Designing a minibinder against a Streptomyces DUF6415 protein

The target was a DUF6415 family natural product biosynthesis protein from Streptomyces. Its site was a mostly helical surface, where leucines and tyrosines lay among charged side chains.

Target sequence: MVAVTVDVAAQLLSRRSVNDEGTLGTLLFSLRRSLAREAIDEELYDDLNAVLDEYARPTPREVRQIAERFRKVTTKLLEVVPYLVMPYPLNEVRHLIDLGTEWPPAEQAPAHLVRFAMAILGVLDLMGDDAS

Starting binder, 93 residues in a three-helix design: MDEDAIEILLSLWRRGRRIFEKYEELAEQGADVSPREYFEGYSEAALVFKAALRLIDAFGDPELDDFREEVERAYEEAERYWRRFYEELLRRA

The predicted pose of the binder on its target:
Amino acid sequence: MVAVTVDVAAQLLSRRSVNDEGTLGTLLFSLRRSLAREAIDEELYDDLNAVLDEYARPTPREVRQIAERFRKVTTKLLEVVPYLVMPYPLNEVRHLIDLGTEWPPAEQAPAHLVRFAMAILGVLDLMGDDAS
Amino acid sequence: MDEDAIEILLSLWRRGRRIFEKYEELAEQGADVSPREYFEGYSEAALVFKAALRLIDAFGDPELDDFREEVERAYEEAERYWRRFYEELLRRA
């Protein structure tokens, strides 16, 4: 949020280039990277590992808690994906929305959570393809 | 006052306005433009305005407050438009 804004400003000020299409393109690219960083934190990757690790065995309580956090992060991701991914990944976004609105029975919740994690990871991959 | 910073802000403003006005003109002319293309155009304009807002906030110069307000209104308008087309795209699934 505000901390990321300061980081973006520092990057822009350090460039010393101004007023051409290359400069504006660089500024917009830097903003896109900052927006992605704001939507993603270490807690998300910890949760993805807790679900997708080969030996993961989350308890029923952990499954519910991670699913809740995934729904919250989905909201944050969907706010920034329009700015980050071109062409807009409509099918991947629909899939993620559908997973976030499903409330599976307890017996199906772990399998649903794996699908939810895979969908989130898929969107994260799309967001990072031009960052390197 | 840093003249380079002001020129960057004005360049972002003009770019965002140019993109936004392009799509408004296409809509007024009844051009055959898809909802996806409108969505992507208005979201690009919104991104440019968001960059300007972030830069203004980072400078922290109160002399930019009136300009910030103008950019924020433009951002909110562009965001409203891309959200409308975004919802249309999701509905057509």

All structures and outcomes came from computational prediction, and none was checked by experiment. Each candidate was built from the template, meaning the best design so far, and compared with it. Substituted residues always belong to the binder.

1. The first candidate combined Ser11 to Ala in helix 1 with Leu47 to Glu and Leu55 to Phe in helix 2. Ser11 had touched target Leu24, Leu47 had met target Leu31, Arg32 and Tyr83, and Leu55 had no regular partner. The modelled interface deteriorated. Glu47 formed a salt bridge with target Arg32 but left Leu31, while Phe55 reached target Ala9 and Leu27. Placing a charge among leucines may have cost more than the bridge returned.

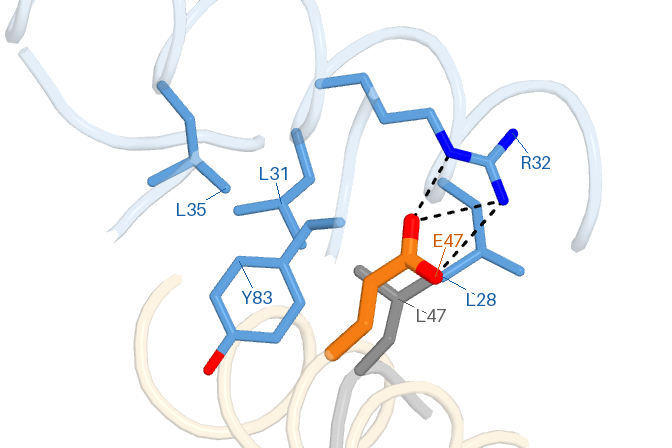
Leu47 to Glu, with the old side chain gray, the new one orange, and target Leu28, Leu31, Arg32, Leu35 and Tyr83 blue. In every panel, a dashed line is a polar contact in that particular model; the text goes by what most predictions agree on, which may be fewer bonds.

2. Leu12 to Met, Leu47 to Ile and Phe59 to Val came next. Leu12 had rested on target Leu24, Leu47 on target Leu31, Arg32 and Tyr83, and Phe59 had grazed target Leu13. This candidate ranked far lower. Met12 added target Leu27, but Ile47 lost target Arg32 and Val59 held no lasting contact. Isoleucine branches nearer the backbone than leucine and possibly fitted less well.

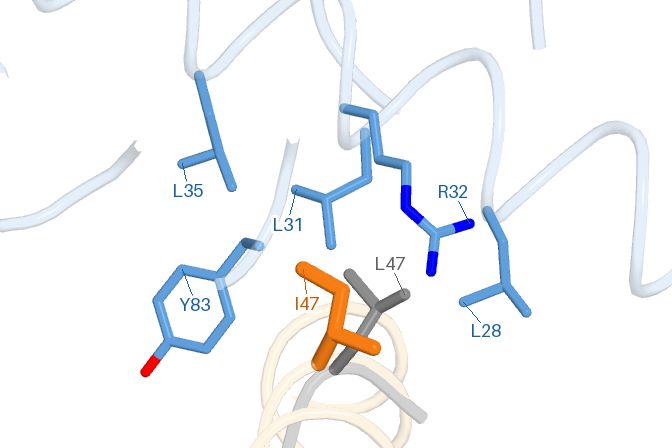
Leu47 to Ile beside target Leu31, Arg32 and Tyr83.

3. Ser43 to Leu in helix 2 accompanied Leu90 to Glu in helix 3 and Ala93 to Asp at the chain's end. Ser43 had brushed target Pro82 and Tyr83, Leu90 had covered target Ile97, and Ala93 had grazed target Arg94. The calculation strongly disfavored the set. Leu43 packed more closely, but Glu90 traded target Ile97 for a backbone hydrogen bond to Arg94, and binder Trp82 lost its hydrogen bond to target Tyr83. Lost hydrophobic cover plausibly contributed.

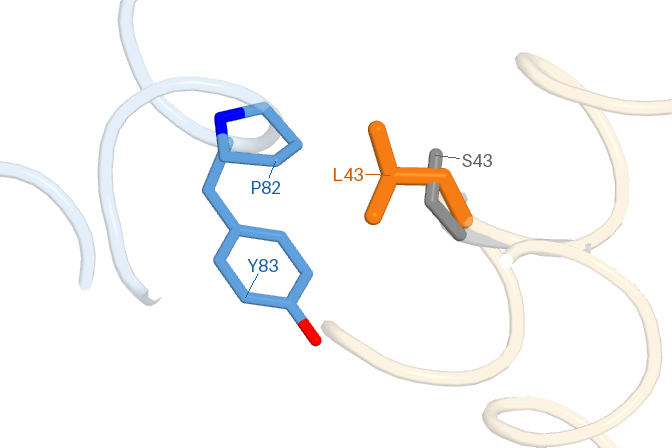
Ser43 to Leu beside target Pro82 and Tyr83.

4. Helix 2 received Ala51 to Lys, Leu55 to Tyr and Phe59 to Trp. Ala51 had lightly touched target Leu28 and Leu31, Phe59 had skimmed target Leu13, and Leu55 had lacked a consistent contact. The candidate ranked much lower. It could not be placed reliably on the target, so contacts offered no explanation, though added bulk and a charge facing leucines were possible causes.

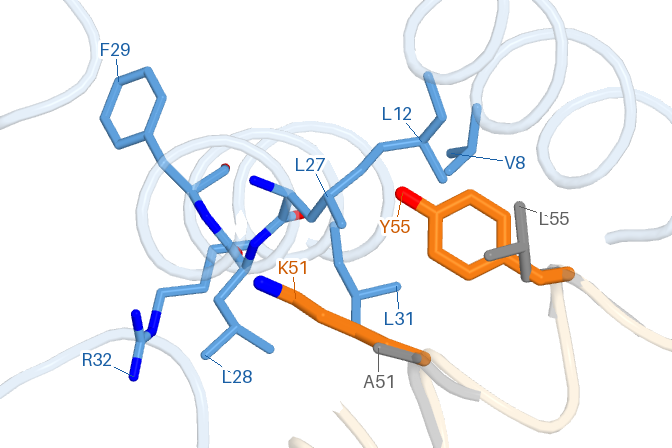
Leu55 to Tyr and Ala51 to Lys, laid onto the template's pose near target Leu27, Leu28 and Leu31.

5. Asp4 to Glu and Glu40 to Asp altered length while preserving charge. Asp4, in helix 1, had touched target Val18; Glu40, in helix 2, had touched target Met86 and hydrogen-bonded to the backbone of target Tyr88. The pair was disfavored. Glu4 moved to target Leu13, and Asp40 kept Met86 but lost the hydrogen bond, perhaps because it was one carbon shorter.

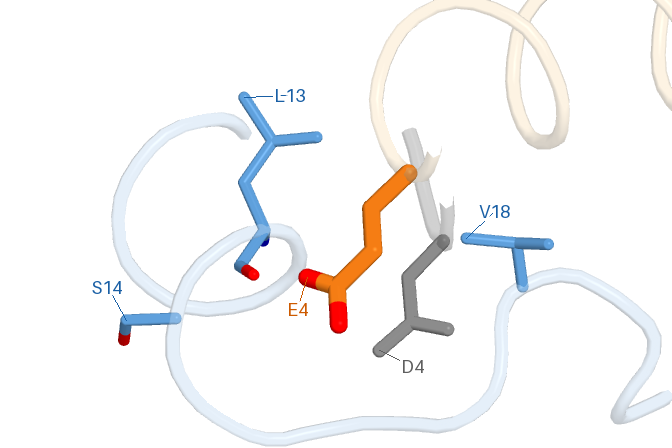
Asp4 to Glu near target Leu13, Ser14 and Val18.

6. Lys50 to Leu in helix 2 joined Tyr86 to Phe and Leu89 to Met in helix 3. Lys50 had contacted target Leu31, Leu35 and Tyr83, and Tyr86 target Tyr88 and Val93. Leu89 had touched target Leu90, with a backbone hydrogen bond to target Arg94. The modelled interface improved, and this candidate became the template. Leu50 kept target Leu31 and Leu35, Phe86 added target Ile97, and Met89 lay against target Tyr88 and Leu90. Less polar side chains probably suited these greasy patches, although the credit could not be divided.

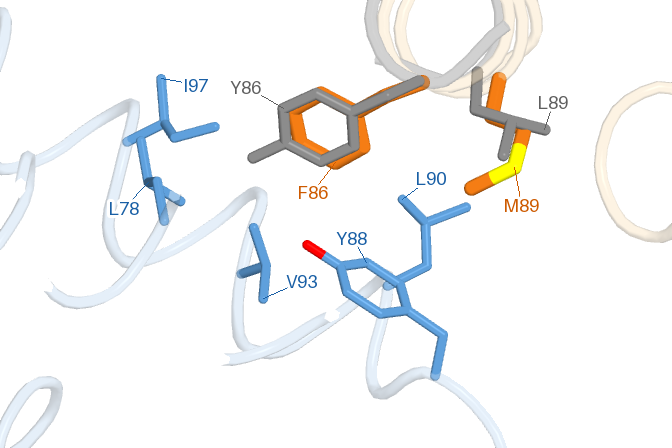
Tyr86 to Phe and Leu89 to Met among target Tyr88, Leu90, Val93 and Ile97.

7. Asp2 to Met was paired with Ser43 to Lys. Asp2, in the opening loop, had grazed target Leu13, while Ser43 had sat against target Pro82 and Tyr83. A sharp deterioration followed. Met2 found no stable partner. Lys43 hydrogen-bonded to the backbone of target Pro82, but binder Phe86 lost target Ile97 and binder Met89 lost target Tyr88. The long lysine may have disturbed the seating of helix 3.

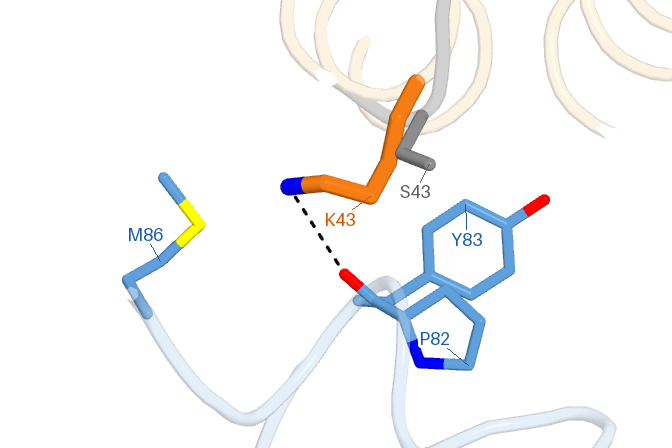
Ser43 to Lys beside target Pro82, Tyr83 and Met86.

8. This candidate carried Ala58 to Gly in helix 2, with Arg83 to Leu and Phe86 to Tyr in helix 3. Ala58 had touched target Val6, Arg83 had skimmed target Glu79, and Phe86 had spanned target Tyr88, Val93 and Ile97. It ranked far below the template. Gly58 scarcely reached Val6, Leu83 had no steady partner, and binder Tyr86 and Leu90 both lost Ile97. Glycine's flexibility and the restored hydroxyl were both plausible liabilities.

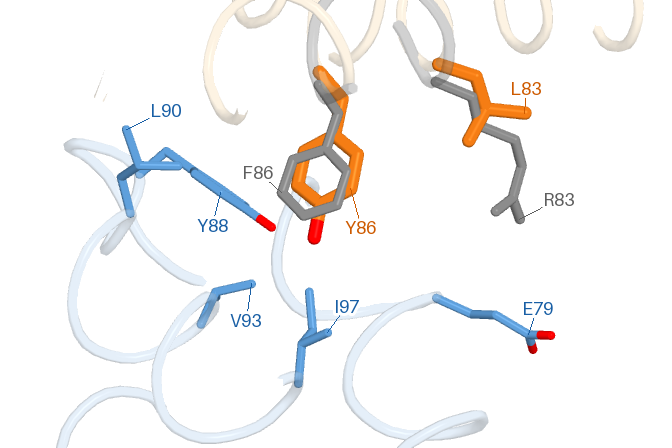
Phe86 to Tyr and Arg83 to Leu near target Glu79, Tyr88, Val93 and Ile97.

9. Helix 1 took Ile8 to Arg and Leu12 to Ser. Ile8 had leaned on target Leu13 and Val18, and Leu12 on target Leu24. The result was heavily disfavored by the calculation. The binder shifted, with Arg8 meeting target Thr23 and Ser12 hardly reaching Leu24. Replacing hydrophobic side chains with polar ones likely loosened this helix's fit.

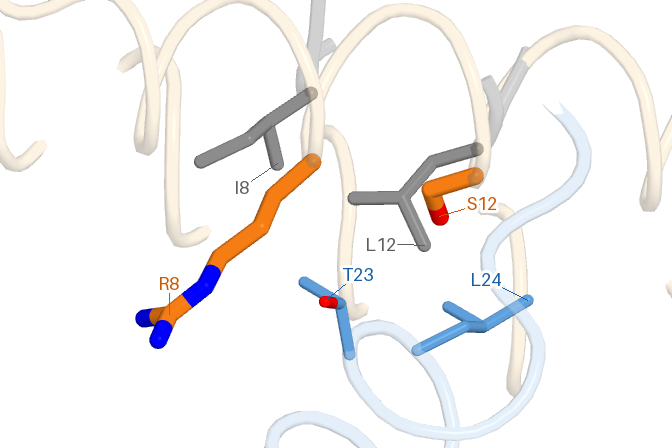
Ile8 to Arg and Leu12 to Ser near target Thr23 and Leu24, with the old binder laid onto the new pose.

10. Ile8 to Phe came with Ala51 to Leu. Ile8 had contacted target Leu13 and Val18, whereas Ala51 had only brushed target Leu28 and Leu31. The candidate ranked higher, and both substitutions passed into the template. Phe8 settled on target Asn19, Thr23 and Leu27, and Leu51 on target Leu27, Leu28 and Leu31. Filling space around these leucines apparently outweighed the loss of contacts from binder Asp4, Ser11 and Leu12, though neither substitution was tested alone.

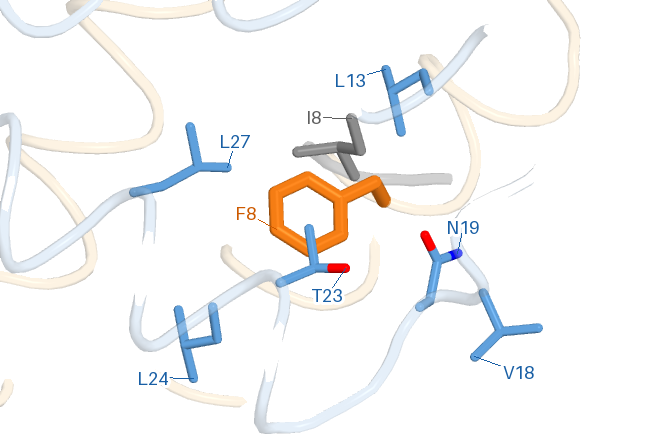
Ile8 to Phe among target Leu13, Val18, Asn19, Thr23 and Leu27.

11. Asp4 to Glu, Arg36 to Gln and Leu90 to Met were tried together. Asp4 by now had no regular partner, Arg36 in helix 2 had hydrogen-bonded to the backbone of target Tyr88, and Leu90 had touched target Arg94 and Ile97. The ranking was essentially unchanged. Glu4 grazed target Leu13, Gln36 lost the hydrogen bond, and Met90 met target Leu90 and Arg94. New packing, including binder Glu40 against target Tyr88, may have offset the losses.

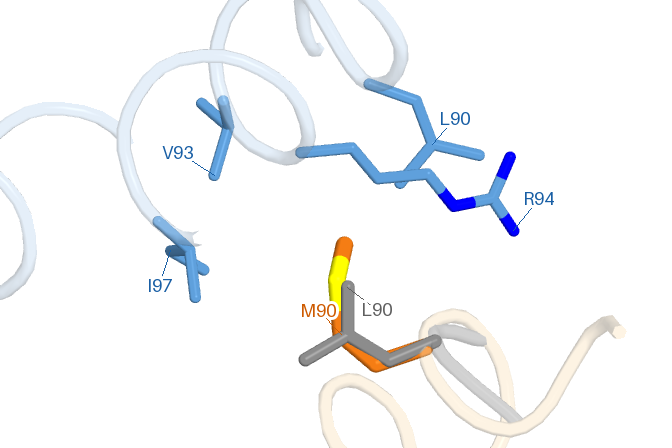
Binder Leu90 to Met beside target Leu90, Val93, Arg94 and Ile97.

12. Ala5 to Gln in helix 1 accompanied Glu70 to Lys and Trp82 to Arg in helix 3. Only Trp82 had engaged the target, lying against its Pro82 and Tyr83 and hydrogen-bonding to the latter. The modelled interface deteriorated. Arg82 made only glancing contacts, and binder Glu79 replaced binder Tyr75 as a hydrogen-bond partner of target Tyr83. Losing the broad indole ring seemed the likeliest cause.

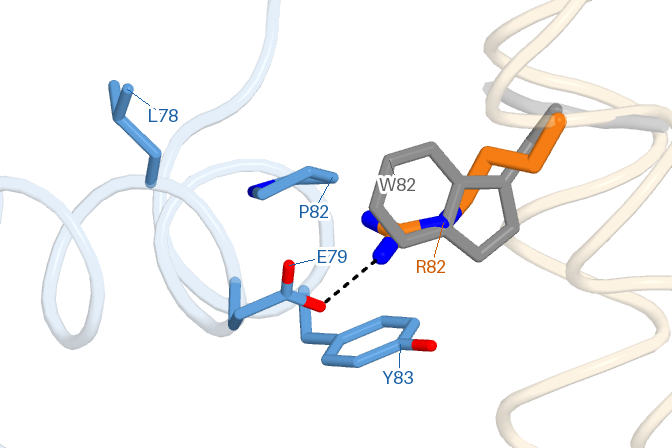
Trp82 to Arg near target Leu78, Glu79, Pro82 and Tyr83.

13. The next set was Phe8 to Leu, Arg36 to Asn and Leu50 to Tyr. Phe8 had covered target Asn19, Thr23 and Leu27, Arg36 had bonded to the backbone of target Tyr88, and Leu50 had touched target Leu35. It ranked far lower. Leu8 retained only Leu27, Asn36 lost the hydrogen bond, and Tyr50 moved to target Leu31, which binder Arg54 no longer touched. Reduced cover at position 8 and crowding at position 50 could both have mattered.

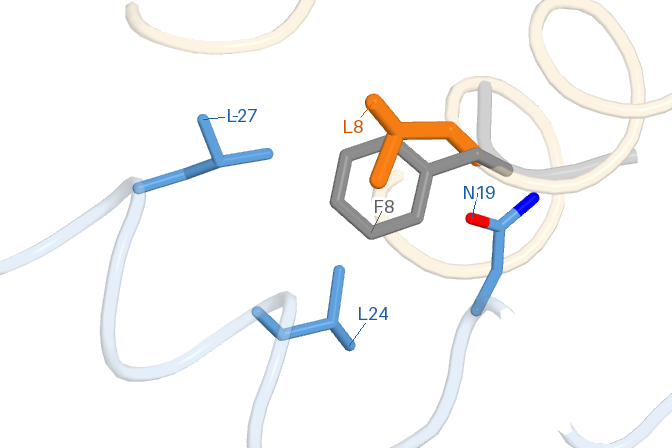
Phe8 to Leu near target Asn19, Leu24 and Leu27, with the old binder laid onto the new pose.

14. Leu51 to Phe and Arg54 to Ser changed neighboring turns of helix 2. Leu51 had nestled among target Leu27, Leu28 and Leu31, while Arg54 had touched Leu31 and formed a salt bridge with target Glu38. The calculation strongly disfavored the pair. No dependable binding arrangement emerged, so an oversized ring and the removal of the bridging charge remained conjectures.

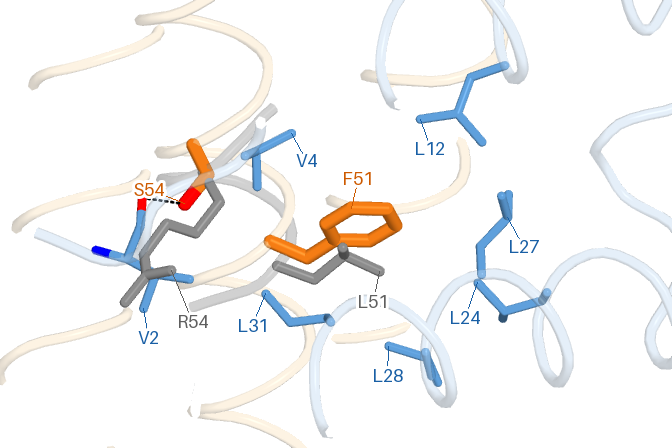
Leu51 to Phe and Arg54 to Ser with target Leu24, Leu27, Leu28 and Leu31.

15. Ala5 to Gln returned alongside Glu88 to Val in helix 3. Neither original residue had consistently touched the target. This candidate ranked about level with the template. Gln5 brushed target Leu13, Val88 stayed out of contact, and binder Phe8 lost target Asn19. Both substituted positions were probably too peripheral to matter much.

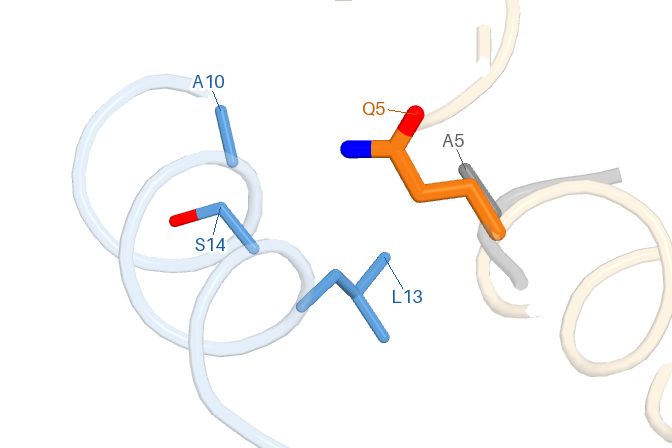
Ala5 to Gln near target Ala10, Leu13 and Ser14.

16. Ser43 to Asn and Leu55 to Phe were combined with Tyr75 to Gln in helix 3. Ser43 had skimmed target Pro82 and Tyr83, Leu55 had grazed target Leu27, and Tyr75 had hydrogen-bonded to target Tyr83. The modelled interface deteriorated greatly. Asn43 bonded to the backbone of target Pro82 and Phe55 met target Ala9 and Leu27, but Gln75 lost the hydrogen bond and binder Phe86 left target Ile97. Larger side chains on helix 2 may have gained local contacts at the expense of the overall fit.

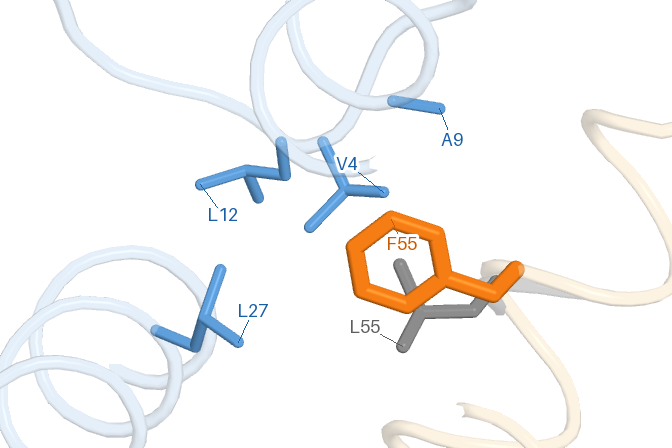
Leu55 to Phe among target Val4, Ala9, Leu12 and Leu27.

17. Trp82 to Ala, Phe86 to Tyr and Ala93 to Ser followed. Trp82 had engaged target Pro82 and Tyr83, Phe86 target Tyr88, Val93 and Ile97, and Ala93 had just reached target Arg94. The candidate ranked lower. Ala82 fell out of contact, Tyr86 kept only Tyr88, and Ser93 hydrogen-bonded to Arg94. That bond presumably could not repay the lost aromatic packing.

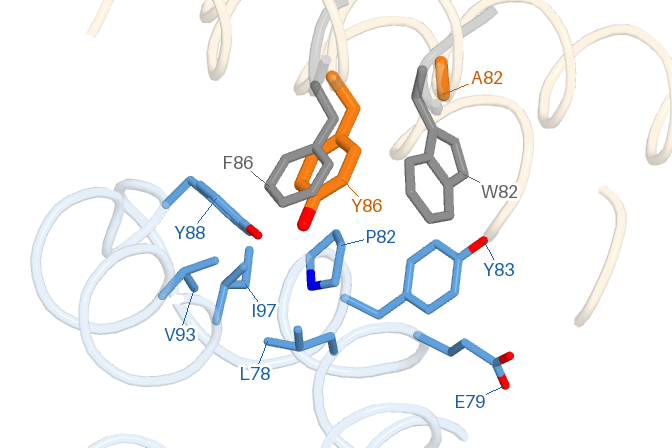
Phe86 to Tyr and Trp82 to Ala near target Pro82, Tyr83, Tyr88, Val93 and Ile97.

18. Asp4 to Glu was paired with Trp82 to Arg. Asp4 had lacked a lasting contact, while Trp82 had rested on target Pro82 and Tyr83. The combination was disfavored. Glu4 formed a salt bridge with target Arg16, and Arg82 with target Glu79, but binder Tyr75 lost its bond to target Tyr83. Since Glu4 had been tolerated in candidate 11, removing the tryptophan was the more probable cause.

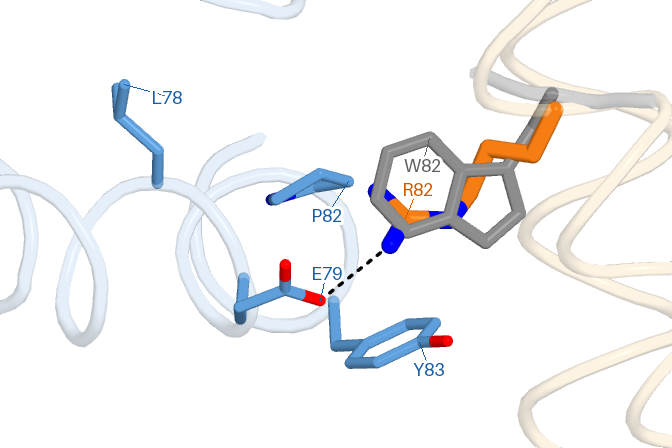
Trp82 to Arg beside target Glu79, Pro82 and Tyr83.

The best design overall was candidate 10, which ranked far above the start and had a confidently predicted interface. It carried Lys50 to Leu, Tyr86 to Phe and Leu89 to Met from candidate 6, plus Ile8 to Phe and Ala51 to Leu.

Final sequence: MDEDAIEFLLSLWRRGRRIFEKYEELAEQGADVSPREYFEGYSEAALVFLLALRLIDAFGDPELDDFREEVERAYEEAERYWRRFFEEMLRRA

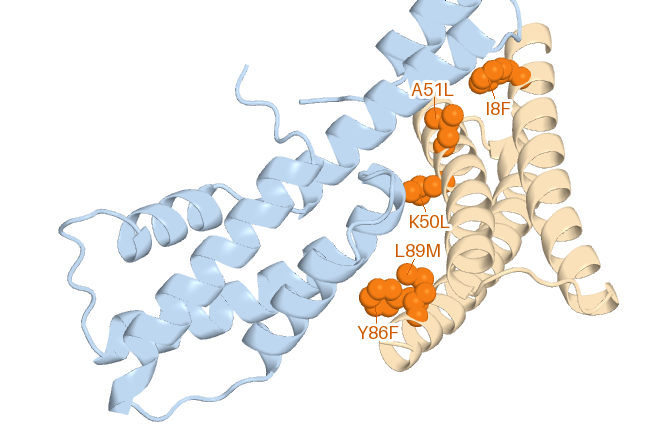
The whole final complex, with the target pale blue, the binder pale orange and side chains that differ from the start as orange spheres.

The predictions favored a binder that covered the target's leucine-rich helix with well-fitted hydrophobic side chains: Phe8 over target Thr23 and Leu27, and Leu47, Leu50 and Leu51 along target Leu27, Leu28, Leu31 and Leu35. Binder Arg15 and Arg54 flanked this patch with salt bridges to target Glu21 and Glu38. Around target Pro82 and Tyr83, the preferred design used aromatic residues, with binder Phe39 and Trp82 supplying packing and Tyr75 and Trp82 supplying hydrogen bonds. Nonpolar Phe86, Met89 and Leu90 on the binder covered the target's surface from Tyr88 to Ile97.

The calculation disfavored candidates that put charge at binder positions 8, 47, 51 or 90, enlarged Ser43, placed an aromatic ring at 50, 51 or 55, removed Trp82 or restored Tyr86. Because substitutions always came in groups, these were patterns and not isolated effects. Across the candidates, a new salt bridge or hydrogen bond seldom made up for lost hydrophobic packing in the modelled interface.